# A minibinder against the strand edge of a Mesorhizobium glycosyltransferase

A tyrosine on a target strand sits at the middle of this site, where a strand, a loop and a helix of the starting binder all meet it. The target is a glycosyltransferase family 2 protein from Mesorhizobium, and the binder is a 64-residue miniprotein. Every structure and binding effect described here is computed, not measured.

Target sequence: MRIIASMTTIPSRIDRIGPALESVLGQTVAVEHVELNVPYVCVRTNEPYTVPAWLTEMERVKIFRTDDYGPVTKIAPTLLRHGNEKETYIWSVDDDFAYPKNQLALLCKGHRDTEYRILARHGGDFNPDGSITFKYGEMQVAMFEGFGTVLYPPACVGDDFLEYVRNTSSDMDCRHSDDIVLSLYFASRRIPIFIWNSPTETDPFYPTGSLPYSSEGDAIHLQSGGNLERYKRVLSVLKPGRG

Starting binder sequence: GLVQVNLRLAGVPVIIVVPRSYSIEQVRRAYRLHVDYLLSRGKIPGLTKEEYDRVEEEMVRAFQ

The tyrosine is target Tyr136, and the binder's second strand pairs with its backbone and that of target Phe134. Each trial modifies the running best, which is initially the starting design.

## The binder helix near target Phe147

Trial 1 combines V17W and Y37T. Binder Val17 makes the strand pairing and lies against target Lys135, while Tyr37, on the binder's first helix, touches target His122, Glu145, Phe147 and Tyr206 and hydrogen bonds to Glu145. The pair is predicted to destabilize the complex and is dropped. The variant has no reliable pose. A crowded strand or lost helix packing could be responsible, but the trial cannot separate them.

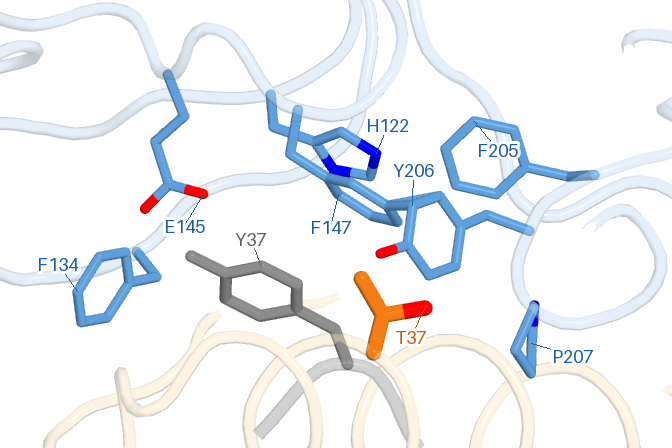
Y37T near target His122, Glu145 and Phe147, with the old side chain gray, the new one orange and target residues blue. Each close-up shows one of several predicted models, with close polar atoms joined by dashes; the text counts only contacts that most of the models share.

Trial 2 makes R41Q, one helical turn further along, where the arginine forms salt bridges with target Asp94 and Asp96 and rests on Phe97 and Phe147. It scores below the running best. The binder's placement becomes uncertain, plausibly because neutral glutamine lacks the charge and reach to engage the aspartates.

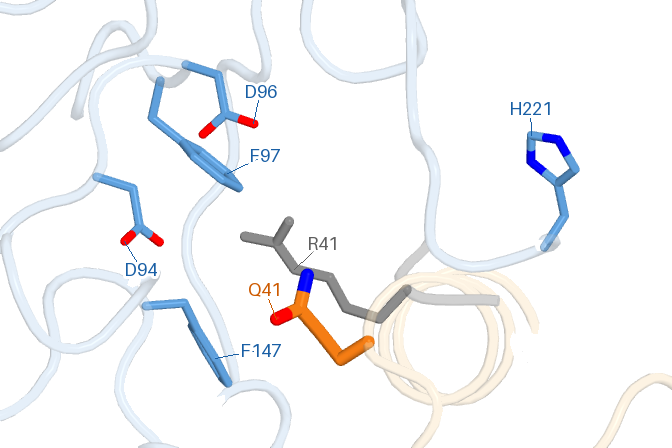
R41Q beside target Asp94, Asp96, Phe97 and Phe147.

In trial 3, Y37I replaces the ring lying among target His122, Glu145, Phe147 and Tyr206. The change is predicted to be neutral and is not kept. Isoleucine still touches His122 and Phe147 but gives up Glu145 and Tyr206, while binder Leu33 gains contact with His122. This suggests that the hydrogen bond to Glu145 is dispensable if enough hydrophobic packing remains.

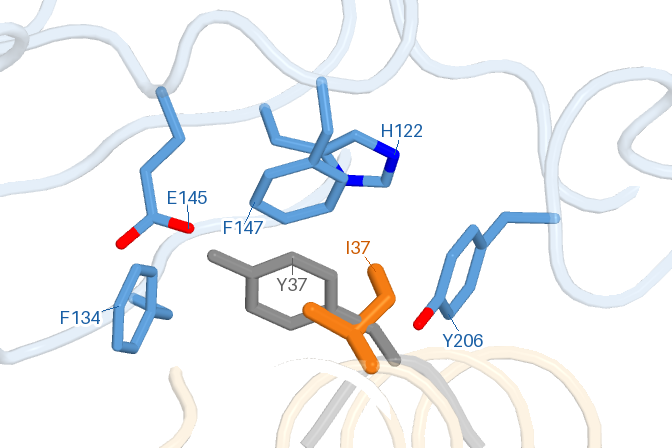
Y37I among target His122, Glu145, Phe147 and Tyr206.

Trial 4, R41H, puts histidine in place of the arginine bridging target Asp94 and Asp96. The modelled interface deteriorates, so arginine stays. No dependable pose emerges. Histidine is shorter and mostly uncharged at neutral pH, so it probably shares glutamine's shortcomings.

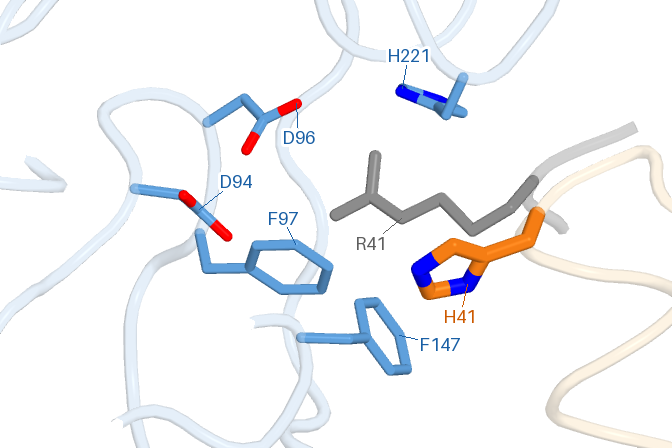
R41H with target Asp94, Asp96, Phe147 and His221.

## Around target Tyr136 and His122

Trial 5 brings Y22A to a binder loop, where the tyrosine leans on target Tyr136 and Pro199 and hydrogen bonds to the Gly137 backbone. This is predicted to be strongly deleterious and is discarded. The new contacts cannot be assigned, but a methyl group offers neither the ring's surface nor its hydroxyl, so the loop likely loses an anchor.

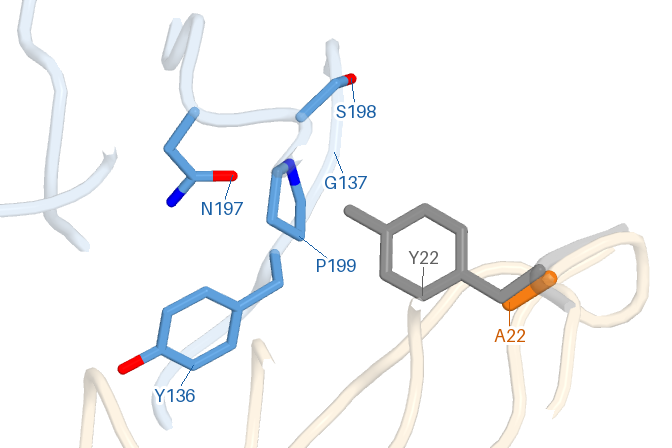
Y22A laid onto the earlier pose, near target Tyr136, Gly137 and Pro199.

Trial 6 tries Y37V at the helix position facing target His122, Glu145, Phe147 and Tyr206. The variant scores below the running best, and tyrosine remains. Its pose is unresolved. Valine is just one carbon smaller than the tolerated isoleucine, which hints that a side chain here needs a minimum reach.

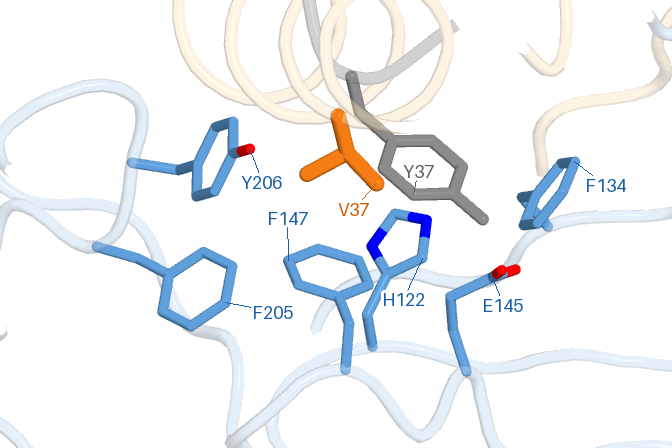
Y37V facing target His122, Glu145 and Phe147.

With H34D, trial 7 alters a helix residue that touches target Phe134 and Tyr136 and hydrogen bonds to the latter. Aspartate is predicted to destabilize the complex and is not adopted. There is no trustworthy pose to inspect, though burying a small, charged group against aromatic rings is likely to be costly.

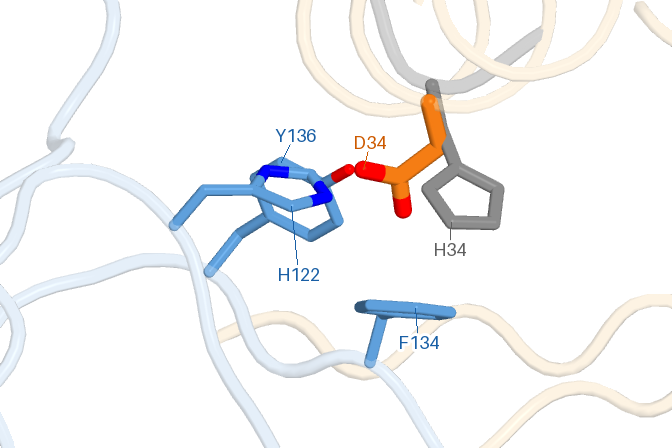
H34D laid onto the earlier pose, with target His122, Phe134 and Tyr136.

Trial 8 makes I15M on the binder strand, where isoleucine contacts target Thr133 and shares a backbone hydrogen bond with Phe134. The modelled interface is essentially unchanged, and isoleucine stays. Methionine preserves both interactions, as might be expected when the hydrogen bond needs no particular side chain.

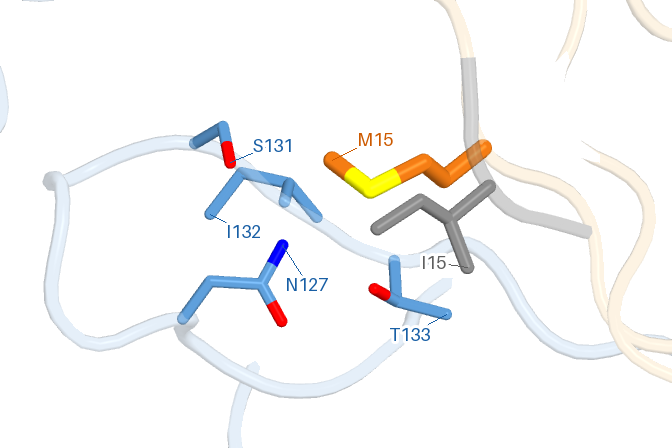
I15M next to target Asn127, Ile132 and Thr133.

Trial 9, H34W, enlarges the ring that sits against target Phe134 and Tyr136. It scores about level with the running best and is not carried forward. Tryptophan loses the hydrogen bond to Tyr136 but also reaches target His122 and Lys135. The binder shifts: its Val12 and Pro13 meet the target strand, while its Val17 loses backbone pairing with target Phe134. Gains and losses may simply cancel.

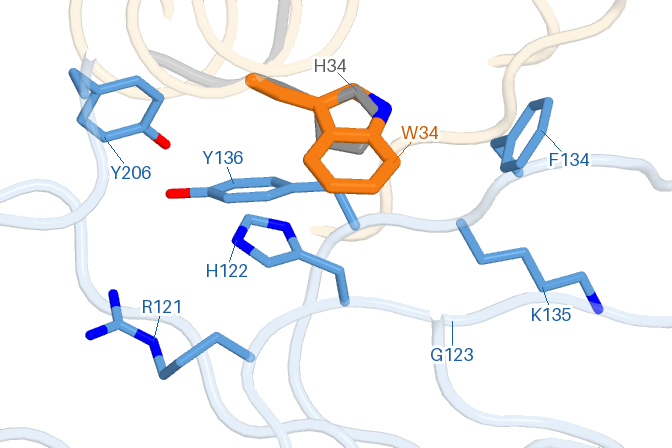
H34W with the old binder laid onto the new pose, near target His122, Phe134, Lys135 and Tyr136.

## The charged end of the binder helix

Trial 10 pairs R41Q with K43E. Binder Arg41 bridges target Asp94 and Asp96, and Lys43, in the following binder loop, hydrogen bonds to target Tyr231. Together the changes are predicted to destabilize the complex severely, and neither is kept. The binder cannot be placed with confidence. Since R41Q alone costs less, K43E appears to add harm in this background, perhaps by bringing a negative charge toward an acidic surface.

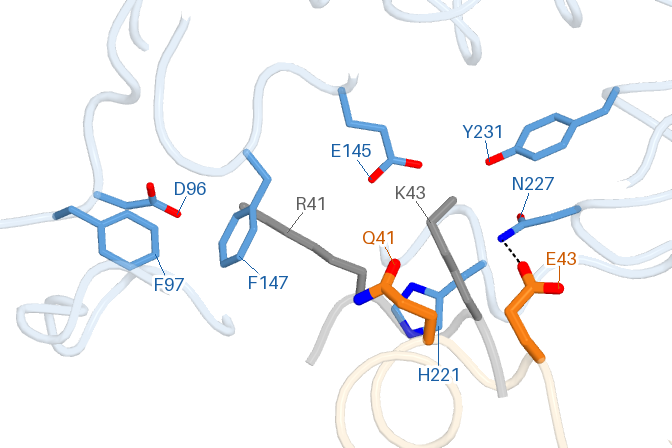
R41Q and K43E near target Asp96, Glu145, Phe147 and Tyr231.

## The middle of the helix and the paired strand

Trial 11 introduces L33F, where the leucine on the binder helix touches target Phe205 and Tyr206. The modelled interface improves, making this the running best. Phenylalanine retains those neighbours and adds target Tyr136, so its broader ring probably fills this aromatic pocket more completely. Binder Tyr22 trades contact with target Pro199 for a hydrogen bond to Ser198, and binder Tyr37 leaves target Tyr206.

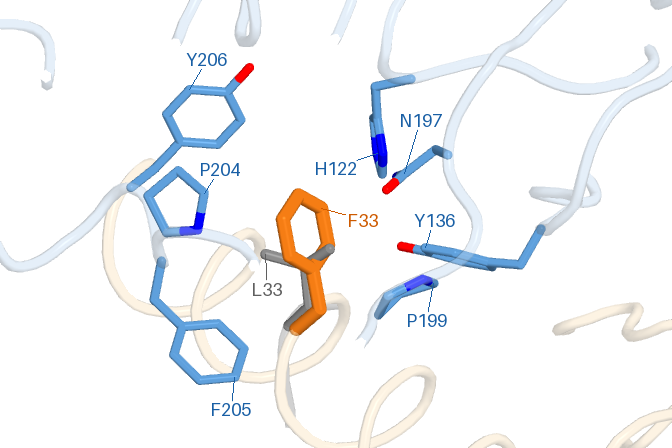
L33F among target Tyr136, Phe205 and Tyr206.

In trial 12, P19Y replaces a binder strand proline that only grazes target Tyr136, Gly137 and Met139. The change is predicted to be beneficial and joins L33F in the running best. The tyrosine lies against target Glu138 and hydrogen bonds to it. The pose also moves: binder Pro13 gains backbone pairing with target Phe134 as binder Val17 loses it, binder Val12 settles on Phe134, and binder Leu2 leaves target Met139. The benefit could come from the new side chain, the rearranged strand, or both.

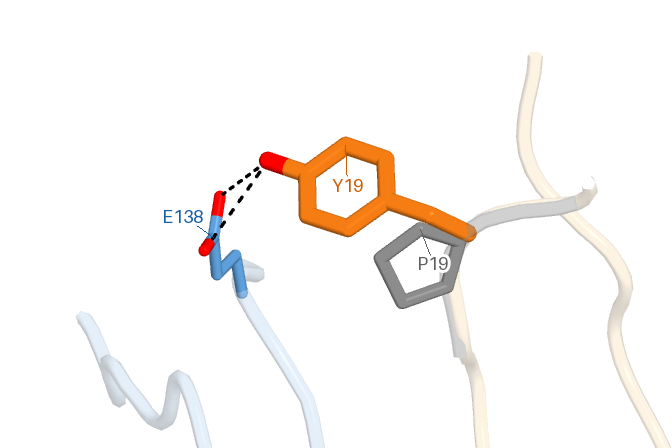
P19Y beside target Glu138, with the old binder laid onto the new pose.

Trial 13 makes L38S at a helix leucine that now rests on target Phe134. It scores far below the running best and is rejected. Serine hydrogen bonds to target Tyr136, but the binder shifts so that its Ala30 and Phe33 lose that ring, and Phe33 also loses target His122. A new polar contact apparently cannot repay the missing hydrophobic packing.

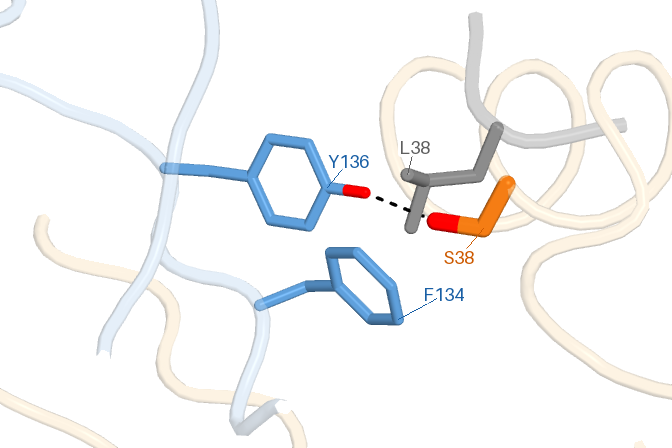
L38S near target Phe134 and Tyr136.

## Along the target loop around Pro199

Trial 14 combines Q26E and F33Y on the helix. Binder Gln26 only brushes target Thr200, while binder Phe33 currently contacts target His122, Tyr136 and Tyr206. The combination is predicted to stabilize the complex, and both changes enter the running best. Glu26 meets target Pro199. Tyr33 keeps target His122 and Tyr136, exchanges Tyr206 for Asp203 and hydrogen bonds to His122. Binder His34 also gains target Phe134 and Lys135, and binder Asp36 gains Phe205. A hydroxyl finding a polar partner is a reasonable explanation, but neither change is tested alone.

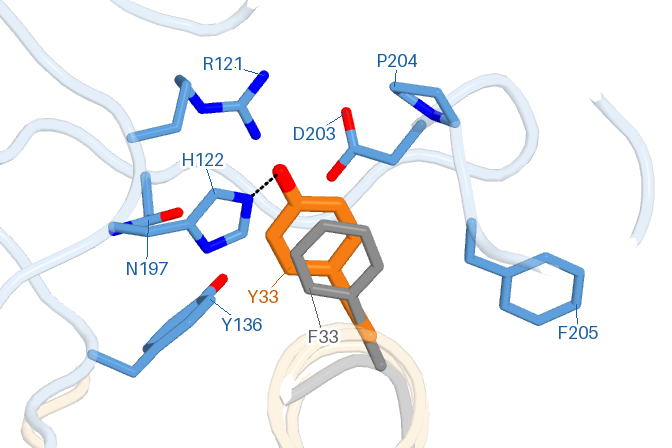
F33Y with target His122, Tyr136, Asp203 and Phe205.

Trial 15 makes Y19A and R29V, replacing the binder tyrosine bonded to target Glu138 and the helix arginine lying against target Glu201. The pair is predicted to be deleterious, so the running best stands. Neither new residue keeps a consistent target contact, and the contacts from binder Glu26 to Pro199 and binder Asp36 to Phe205 vanish, as does the hydrogen bond from binder Tyr33 to His122. The shorter side chains likely cannot reach the target glutamates, though their separate costs are unknown.

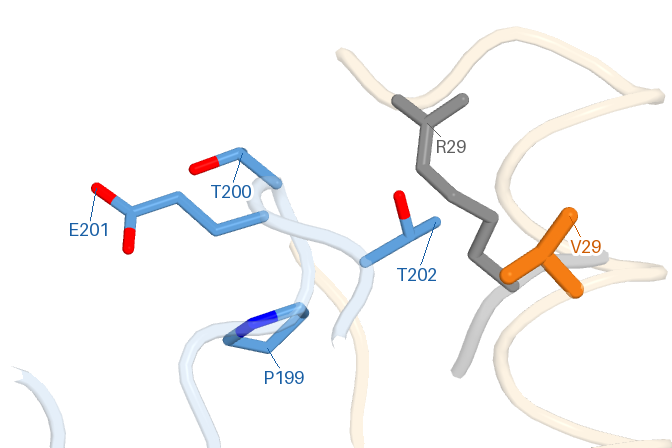
R29V near target Pro199, Thr200 and Glu201.

## What this target wants from a binder

The best design overall comes from trial 14. It carries P19Y, Q26E and L33Y, and its confidently modelled complex scores far above the start.

Final binder sequence: GLVQVNLRLAGVPVIIVVYRSYSIEEVRRAYRYHVDYLLSRGKIPGLTKEEYDRVEEEMVRAFQ

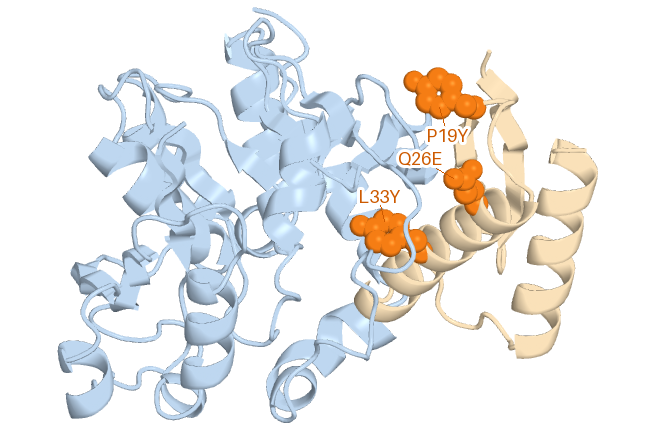
The final complex, with the target pale blue, the binder pale orange and side chains that differ from the start as orange spheres.

The predictions favor a binder strand whose positions 13, 15 and 17 pair with the backbone of target Phe134 and Tyr136, followed by a tyrosine at 19 that reaches target Glu138. Binder position 15 accepts isoleucine or methionine. In the binder loop, tyrosine at 22 is much preferred to alanine near target Pro199.

On the binder helix, they favor an aromatic residue at 33 against target Tyr136 and His122, histidine or tryptophan at 34, tyrosine or isoleucine at 37 against target Phe147, and leucine at 38 covering target Phe134. Binder Arg41 and Lys43 are also worth keeping, although their partners depend on the pose: in the final model Arg41 only rests on target Phe147, and Lys43 forms a salt bridge with target Glu145.

The changes predicted to weaken binding, and so best avoided, are small side chains at binder positions 22, 37 and 38, aspartate at 34, glutamine or histidine at 41, shortening 19 and 29 together, and probably glutamate at 43.